# Changing a minibinder against Paenibacillus UPF0102 protein ASL11_33065

Target, UPF0102 protein ASL11_33065 (possibly one domain of it): MNKFYKDDRKKLGKQGEELAFNYLVEQEYQIVERNWRCRSGEIDIIAEKLNKLIFIEVRTRRPSNRFGTAKESVDYRKQAKVREIAQFYMHRFHKYEQSIQFDVIAIEMSESNTDSKIIHIQEAF

Starting design, a 74-residue minibinder: SLEEEMQRFFNIFFKFFKRELSEKGIDFFSDDVFDYMIDVLFEIFEENPGSGSFEEEIVEKAIKEILEEIEAAR

Structure prediction before any mutation:
Amino acid sequence: MNKFYKDDRKKLGKQGEELAFNYLVEQEYQIVERNWRCRSGEIDIIAEKLNKLIFIEVRTRRPSNRFGTAKESVDYRKQAKVREIAQFYMHRFHKYEQSIQFDVIAIEMSESNTDSKIIHIQEAF
Amino acid sequence: SLEEEMQRFFNIFFKFFKRELSEKGIDFFSDDVFDYMIDVLFEIFEENPGSGSFEEEIVEKAIKEILEEIEAAR
């Protein structure tokens, strides 16, 4: 990836997280944390709704941004990492009684950044 | 609305797909696999503009295609 596309991707990710935040607020989610970090990693958004604690990953992309086959990433265990971070959060903040949920928000941004598609996948894992 | 149909399509797909992968012990949330799935689902959705609903056959075809790619990568 050339230097120009690297900078655009960082800005795209930040824009996507803002869109996800605004979407969740519009959907009446209570935002508890953004970019919460612990020694195990980071969770993009932590929210509450209907007495559930919801851990949300935001994935931002462009429509024509296809890359490699799935075979390059088969061994990576993203779900386990997110669950580990969530358990650390719940222990640190004493959230032992709440139901939890793991969601993904996928955002597709047009090349002009004038249009976006927001897909909220609930209970993604 | 079109947005509501898109939300419904993706959520139905992932509900069935995660069950299929769980039974096979596969973690589909690797960056490459997830991104590939989202691309395929957007393409399928865009190929059926204004259809109003998505047939179970379309979801099953998408699952089969994605599973074949994942198995080839293992």
């Amino acid at each position: 990836m050339n230097k120009f596309y690297k900078d655009d991707r960082k800005k795209l990710g930040k824009q996507g997280e803002e869109l996800a935040f605004n979407y969740l607020v519009e959907q009446e989610y209570q935002i508890v944390e953004r970019n919460w970090r612990c020694r195990s990693g980071e969770i993009d958004i932590i929210a509450e709704k209907l007495n559930k604690l919801i851990f949300i990953e935001v994935r931002t992309r462009r429509p024509s941004n296809r890359f490699g086959t799935a075979k390059e990433s088969v061994d990576y265990r993203k779900q386990a990492k997110v669950r580990e971070i969530a358990q650390f959060y719940m222990h640190r903040f004493h959230k032992y009684e709440q139901s939890i949920q793991f969601d993904v928000i996928a955002i597709e941004m047009s090349e002009s950044n004038t249009d976006s598609k927001i897909i909220h996948i609930q209970e993604a894992f | 609305s079109l947005e509501e149909e898109m939300q419904r399509f993706f959520n139905i797909f992932f509900k069935f797909f995660k069950r299929e992968l769980s039974e096979k012990g596969i973690d589909f949330f690797s960056d490459d696999v997830f991104d590939y799935m989202i691309d395929v689902l957007f393409e399928i959705f865009e190929e059926n503009p204004g259809s109003g609903s998505f047939e179970e056959e379309i979801v099953e075809k998408a699952i089969k295609e994605i599973l074949e790619e994942i198995e080839a990568a293992r």

The site lay across target strands carrying Arg59, Arg61, Val104 and Lys117 to Ile121, bordered by loops containing Arg66, Phe67, Gln79 and Ala124. The binder met it mainly with helices 1 and 2 and the loop between them. All structures and outcomes here came from computational prediction, and real binding may differ.

Each candidate was built on and compared with the template, meaning the best design so far. All changes were in the binder.

## 1. Position 7

The change p.Gln7Phe was predicted to diminish binding. In helix 1, Gln7 had hydrogen bonded to the backbone of target Ile118 and His120 and rested against Ile119. The candidate had no reliable placement, plausibly because a phenyl ring cannot supply those bonds. The template stayed.

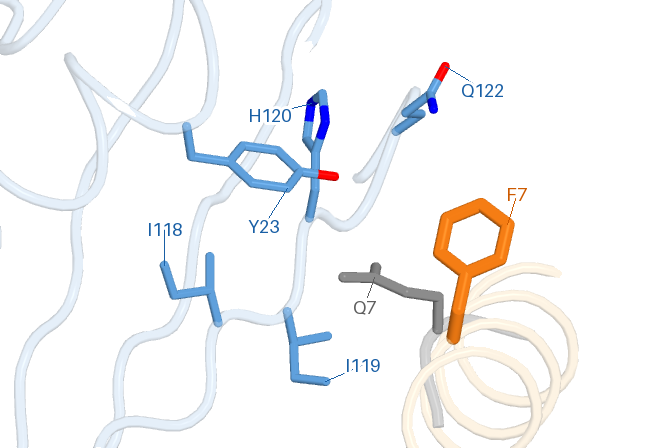
Shown on the template's pose is p.Gln7Phe near target Ile118 and His120, with the old side chain gray, the new one orange and target residues blue. Dashes in these pictures mark polar contacts in a single prediction; the description keeps to bonds found in a majority of the models.

## 2. Position 10

With p.Phe10Lys, the design was predicted to bind more weakly. Phe10 in helix 1 had lain against target Ile119, and with lysine the binding mode became uncertain. A charged side chain probably suited this hydrophobic surface poorly, and Phe10 was kept.

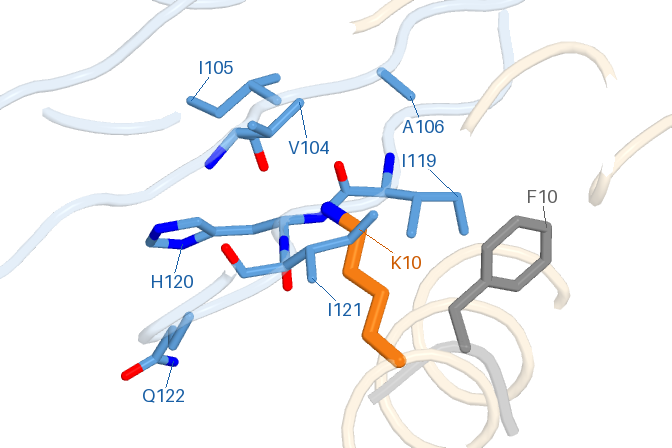
The change p.Phe10Lys is overlaid on the template's pose near target Ile119 and Ile121.

## 3. Positions 18, 28, 35 and 43

Together, p.Lys18Met, p.Phe28Met, p.Asp35Gln and p.Glu43Met were predicted to be harmful. Lys18 had bonded to the backbone of target Glu123, while Asp35 and Glu43 in helix 2 formed salt bridges with target Arg59 and Arg66. Loop residue Phe28 had only grazed the target. No dependable complex emerged, perhaps through the loss of polar pairings, though no single change could be blamed. All were dropped.

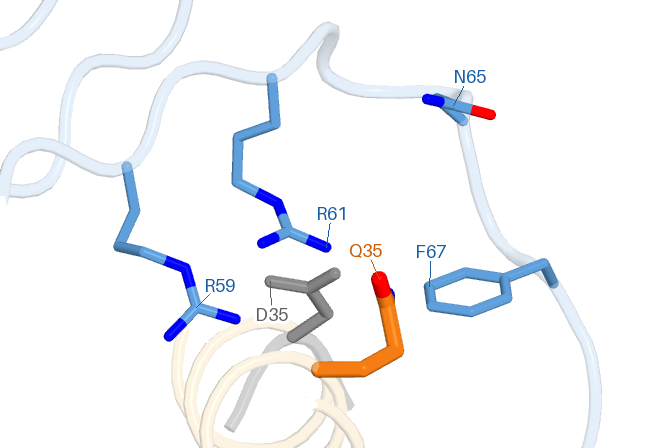
Here p.Asp35Gln is superposed on the template's pose beside target Arg59 and Arg61.

## 4. Position 29

The loop change p.Phe29Asn was predicted to boost binding, and this candidate became the template. Phe29 had touched target Lys78, Gln79, Val104, Ala124 and Phe125, whereas Asn29 lay against Gln79 and hydrogen bonded to it. The binder shifted, bringing Leu41 onto target Ile119 and Phe42 onto target Arg61 and Ala106, while Met6, Lys18 and Asp27 lost contacts. Removing the bulky ring may have let helix 2 sit better.

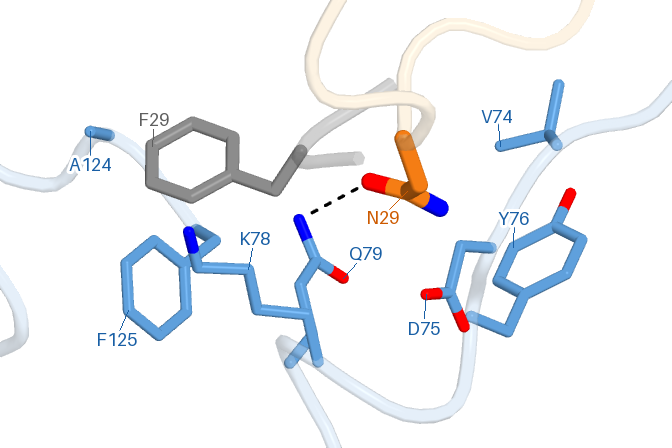
The change p.Phe29Asn appears with target Lys78, Gln79 and Phe125.

## 5. Position 28

Next door, p.Phe28Ala was predicted to be advantageous and was carried forward. Neither side chain made lasting contact with the target, but binder Lys15 and Lys18 gained hydrogen bonds to the backbone of target Gln122 and Ala124. The effect was probably indirect, perhaps through the loop's shape.

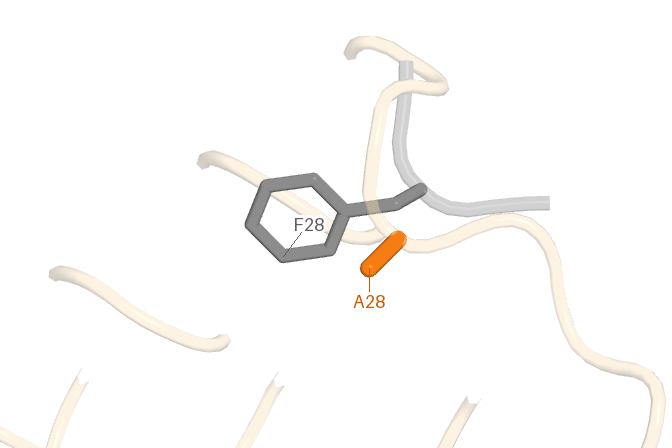
The change p.Phe28Ala is shown with no target residue close enough to draw.

## 6. Position 36

In helix 2, p.Tyr36His was predicted to be tolerated, with little net effect. Unlike Tyr36, His36 settled against target Phe67. Binder Asp31 and Asp39 also gained interactions, but the salt bridge from binder Glu46 to target Lys117 disappeared. Gains and losses may have balanced, and the template stayed.

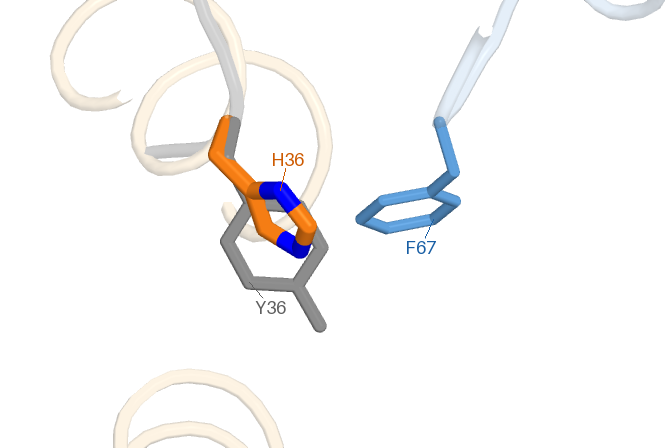
The change p.Tyr36His is drawn beside target Phe67.

## 7. Position 70

Binding was predicted to be about the same with p.Ile70Val. Neither residue at this helix 3 position consistently reached the target, so removing a methyl group presumably mattered little. Ile70 was retained.

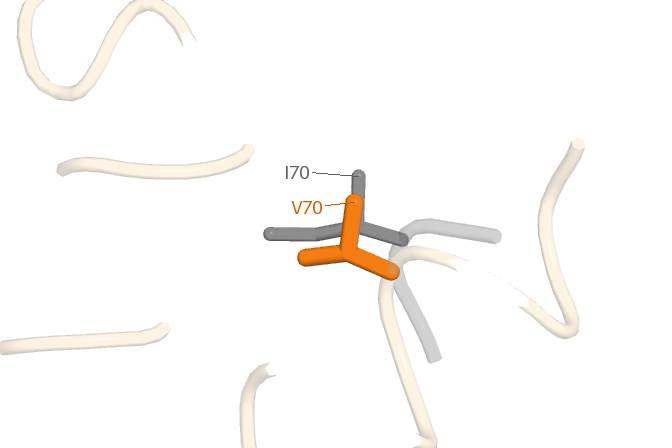
This view of p.Ile70Val has no target residue within drawing range.

## 8. Positions 7, 34, 41 and 69

Combining p.Gln7Arg, p.Phe34Tyr, p.Leu41Glu and p.Glu69Asp was predicted to be severely damaging. Gln7 had supplied bonds to the target backbone, Phe34 had contacted target Arg59, Val104 and Ala124, and Leu41 had covered target Ile119 and Ile121. Glu69 was peripheral. The candidate could not be placed reliably and was discarded. An acid facing isoleucines was a plausible culprit, but was not tested alone.

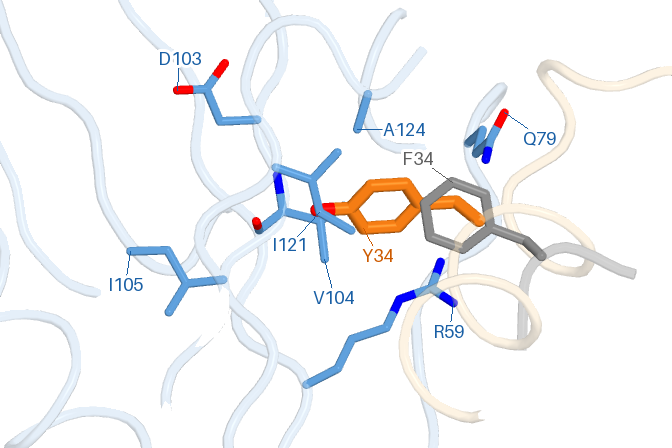
The change p.Phe34Tyr is laid onto the template's pose near target Arg59, Val104 and Ala124.

## 9. Positions 4, 15, 42 and 65

The candidate with p.Glu4Lys, p.Lys15Arg, p.Phe42Leu and p.Glu65Asp was predicted to bind far more weakly. Arg15 preserved the bond to target Gln122, and positions 4 and 65 hardly met the target. In helix 2, Leu42 still reached target Glu108, Lys117 and Ile119 but lost Arg61, Ala106 and Ile107. Binder Leu41 and Phe45 also lost contacts. Thinner packing may have explained the decline, despite gains at binder Asp31 and Ile38. The set was dropped.

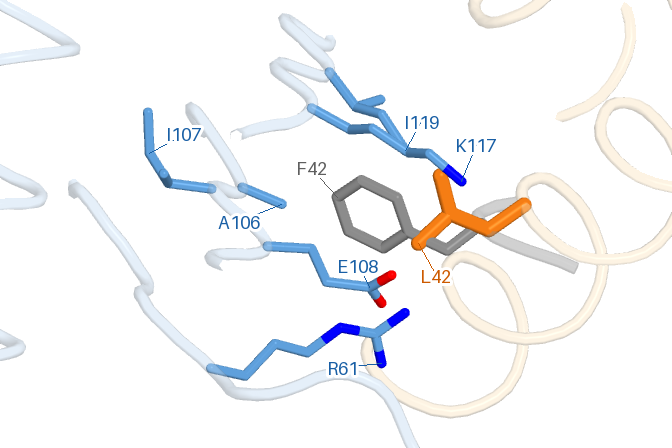
The change p.Phe42Leu is shown among target Arg61, Ala106, Glu108 and Ile119.

## 10. Positions 34, 38, 42 and 69

A large drop in binding was predicted for p.Phe34Asp, p.Ile38Val, p.Phe42Tyr and p.Glu69Arg together. Phe34, Ile38 and Phe42 had formed a hydrophobic stripe along helix 2, covering target Val104, Ala106 and Ile119, while Glu69 only brushed target Arg66. No credible arrangement was found. Making the stripe more polar and less filled probably contributed, and the template stayed.

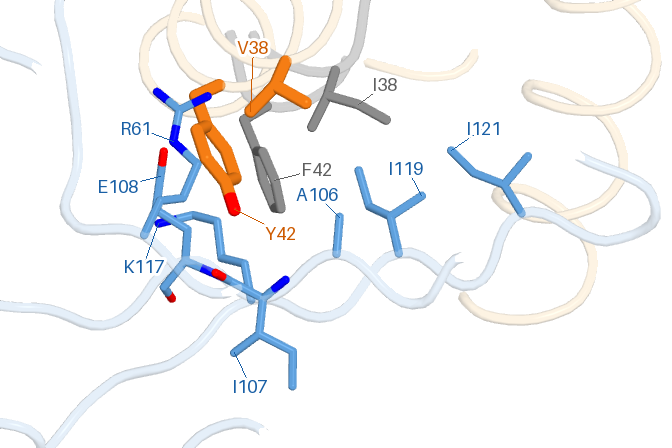
The changes p.Phe42Tyr and p.Ile38Val are overlaid on the template's pose near target Ala106 and Ile119.

## 11. Position 39

The change p.Asp39His was predicted to be harmless but no real improvement. Asp39 in helix 2 had formed a salt bridge with target Arg61. His39 hydrogen bonded to that arginine and lay against it and target Asn65, suggesting that negative charge was not essential here. It was not adopted.

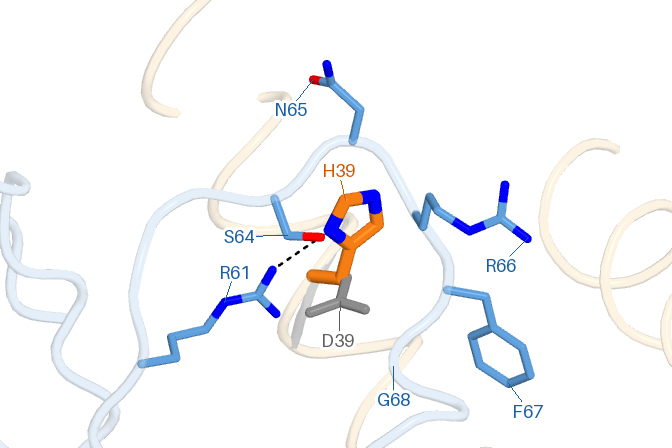
The change p.Asp39His appears with target Arg61 and Asn65.

## 12. Position 34

On this template, p.Phe34Val was predicted to diminish binding. Phe34 had rested on target Arg59, Val104 and Ala124, whereas Val34 only skimmed the surface. Binder Lys15 lost its bond to the target backbone, and binder Asp31 paired with target Arg59 but approached the like-charged Glu57. The lost packing apparently went uncompensated in this setting, so Phe34 stayed.

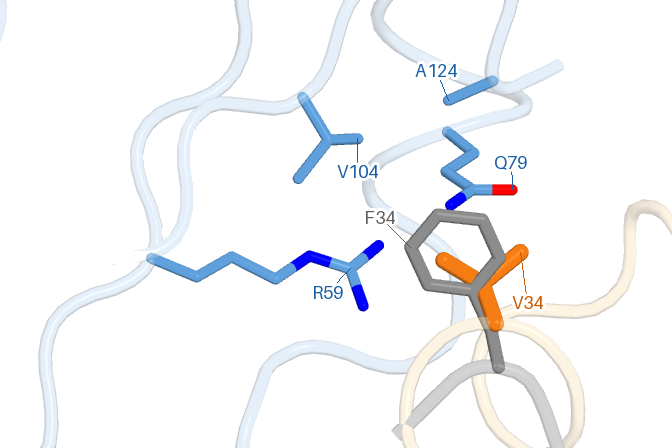
The change p.Phe34Val is drawn with target Arg59, Gln79, Val104 and Ala124.

## 13. Position 39

For p.Asp39Glu, the prediction was essentially unchanged binding. The longer acid kept the salt bridge with target Arg61 and also touched target Arg66. Flexible arginines can probably accommodate either length. The template remained as it was.

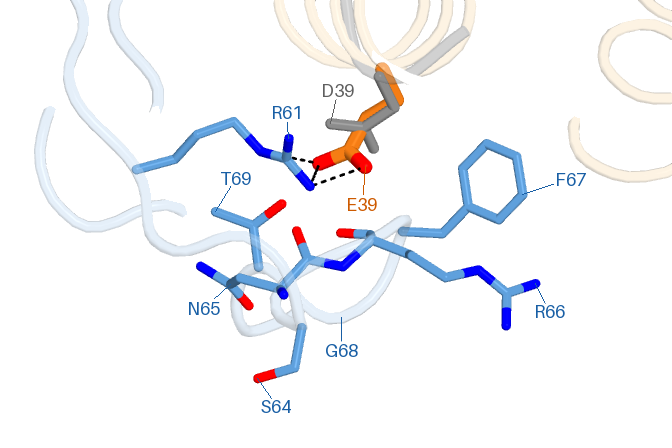
The change p.Asp39Glu is shown near target Arg61 and Arg66.

## 14. Position 42

On its own, p.Phe42Gly was predicted to be very harmful. The ring had spanned target Arg61, Ala106, Ile107, Glu108, Lys117 and Ile119, and without it the complex was poorly defined. Glycine removes that packing and can also destabilize a helix. Phe42 was kept, and the result fitted the declines in the sets containing Leu42 or Tyr42.

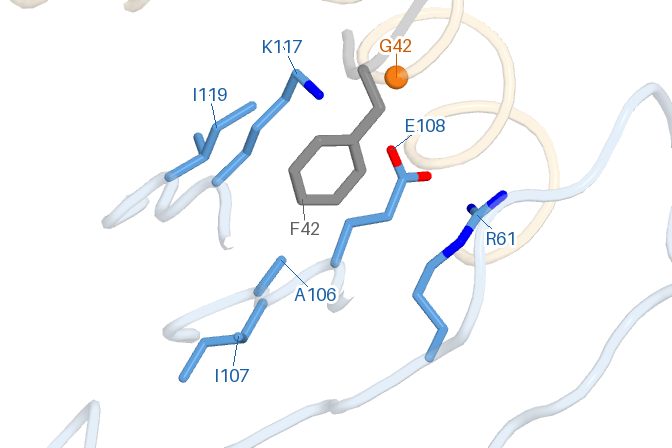
The change p.Phe42Gly is superposed on the template's pose by target Ala106, Lys117 and Ile119.

## 15. Positions 31, 32, 36 and 74

As a group, p.Asp31Lys, p.Asp32Gly, p.Tyr36Leu and p.Arg74Gln were predicted to be helpful, giving a new template. In helix 2, Asp31 had touched target Lys78, while Lys31 and Gly32 only grazed the loop around target Ser73. Leu36 met target Phe67, which Tyr36 had not, and position 74 stayed clear. Binder Phe14, Phe34 and Asp39 gained packing, though the Lys15 and Lys18 bonds were lost. Added hydrophobic contact may have helped, but no change could be credited individually.

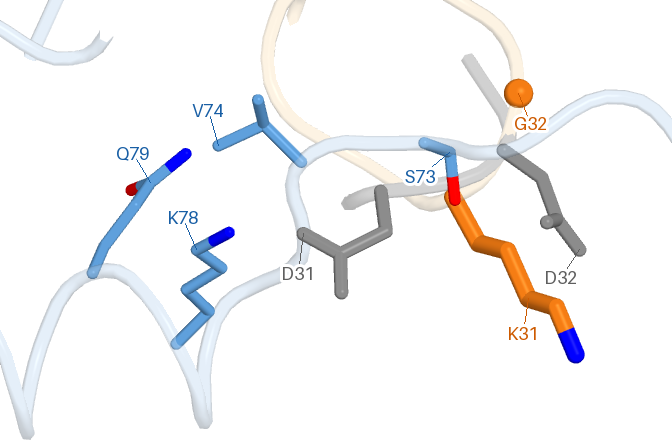
The changes p.Asp31Lys and p.Asp32Gly appear near target Ser73 and Lys78.

## 16. Position 34

Applied to the new template, p.Phe34Val was predicted to boost binding and was carried forward. Phe34 had been touching target Val104, Ile121 and Ala124, whereas Val34 met target Phe125. Binder Asn11 gained contact with target Ile121, Lys18 regained its bond to target Ala124, and the Asp35 backbone bonded to target Arg59. The reversal from candidate 12 suggested that the changes from candidate 15 let a smaller residue settle differently.

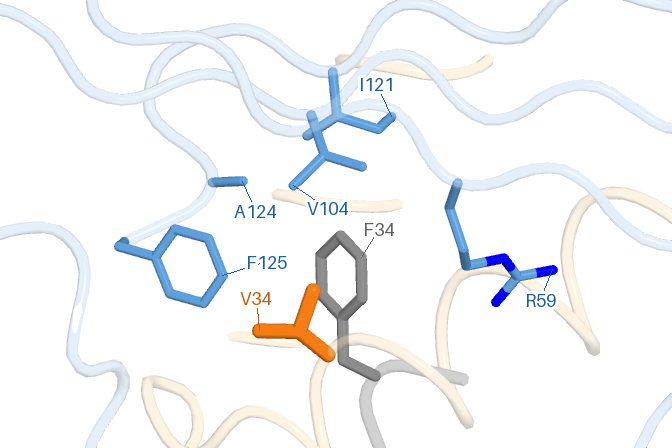
The change p.Phe34Val is shown with target Val104, Ile121 and Phe125.

## 17. Positions 14, 27, 31 and 45

The combination of p.Phe14Val, p.Asp27Ser, p.Lys31Trp and p.Phe45Trp was predicted to be damaging. Trp31 spread across target Glu57, Arg59, Lys78, Val104 and Phe125, and Trp45 added target Ile119. However, Val14 lost target Ala124, Ser27 lacked the bond to target Gln79, and binder Asn11 and Lys18 lost bonds to the target backbone. Extra bulk apparently could not offset the looser hold of helix 1, and the set was dropped.

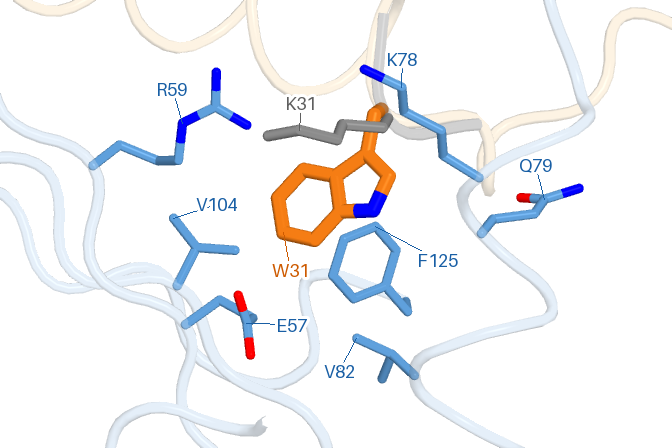
The change p.Lys31Trp is drawn among target Glu57, Arg59, Lys78 and Phe125.

## 18. Positions 4, 35, 39 and 45

With p.Glu4Gln, p.Asp35Gln, p.Asp39Trp and p.Phe45Trp, the binder was predicted to bind more weakly. Asp35 and Asp39 had both formed salt bridges with target Arg59. Gln35 scarcely reached it, and Trp39 lay on target Arg61, giving up Arg66 and Phe67. Trp45 again added target Ile119, while position 4 was marginal. Losing both acids was a likely cause, though not isolated. The template stayed.

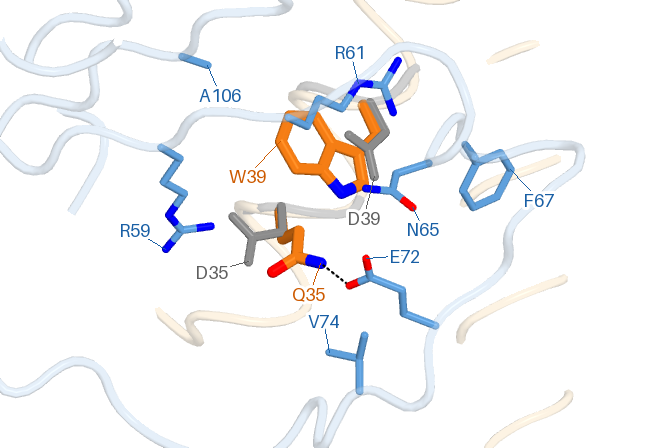
The changes p.Asp39Trp and p.Asp35Gln appear with target Arg59, Arg61 and Phe67.

## 19. Position 3

Early in helix 1, p.Glu3Gln was predicted to diminish binding and was not kept. Glu3 had only brushed target Tyr23 and Ile118, and Gln3 still brushed Ile118. These contacts did not explain the result.

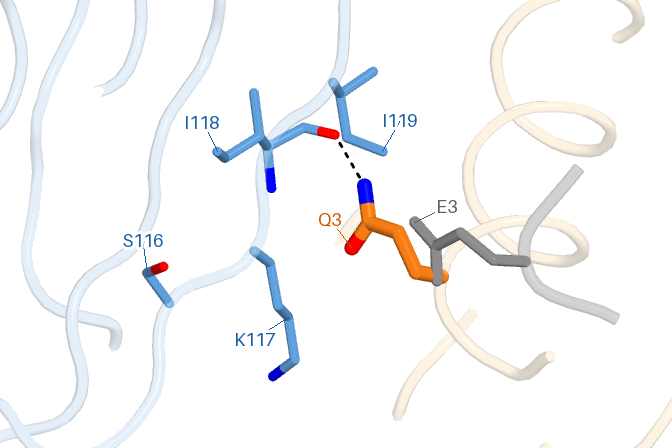
The change p.Glu3Gln is shown near target Lys117 and Ile118, with the earlier binder laid onto the new pose.

## What the predictions favored

Candidate 16 was the best overall, with a confidently modelled interface and far better predicted binding than the start. It carried p.Phe28Ala, p.Phe29Asn, p.Asp31Lys, p.Asp32Gly, p.Phe34Val, p.Tyr36Leu and p.Arg74Gln.

Final design: SLEEEMQRFFNIFFKFFKRELSEKGIDANSKGVVDLMIDVLFEIFEENPGSGSFEEEIVEKAIKEILEEIEAAQ

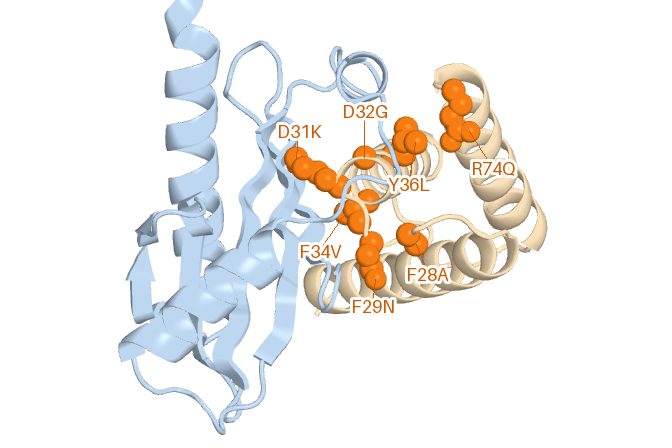
The whole final complex has the target in pale blue, the binder in pale orange and side chains differing from the start as orange spheres.

The predictions favored hydrophobic cover for target Val104, Ala106, Ile119 and Ile121, provided by binder Phe10, Phe14, Ile38, Leu41 and especially Phe42. Beside that patch, the backbone of target Ile118, His120 and Gln122 suited the hydrogen-bonding amides of binder Gln7 and Asn11.

Acids at binder positions 35, 39 and 46 faced target Arg59 and Arg66 in the final model, although position 39 had accepted histidine or glutamate on an earlier template. Binder Leu36 gave target Phe67 a hydrophobic partner. The binder loop did better with small residues at 28 and 29, and valine at 34 was favored only after the set of changes at 31, 32, 36 and 74.

The predictions argued against putting charge into the hydrophobic patch, shrinking Phe42, replacing Gln7, or removing several arginine-facing acids at once. Adding large aromatic side chains at the expense of existing polar bonds also fared poorly.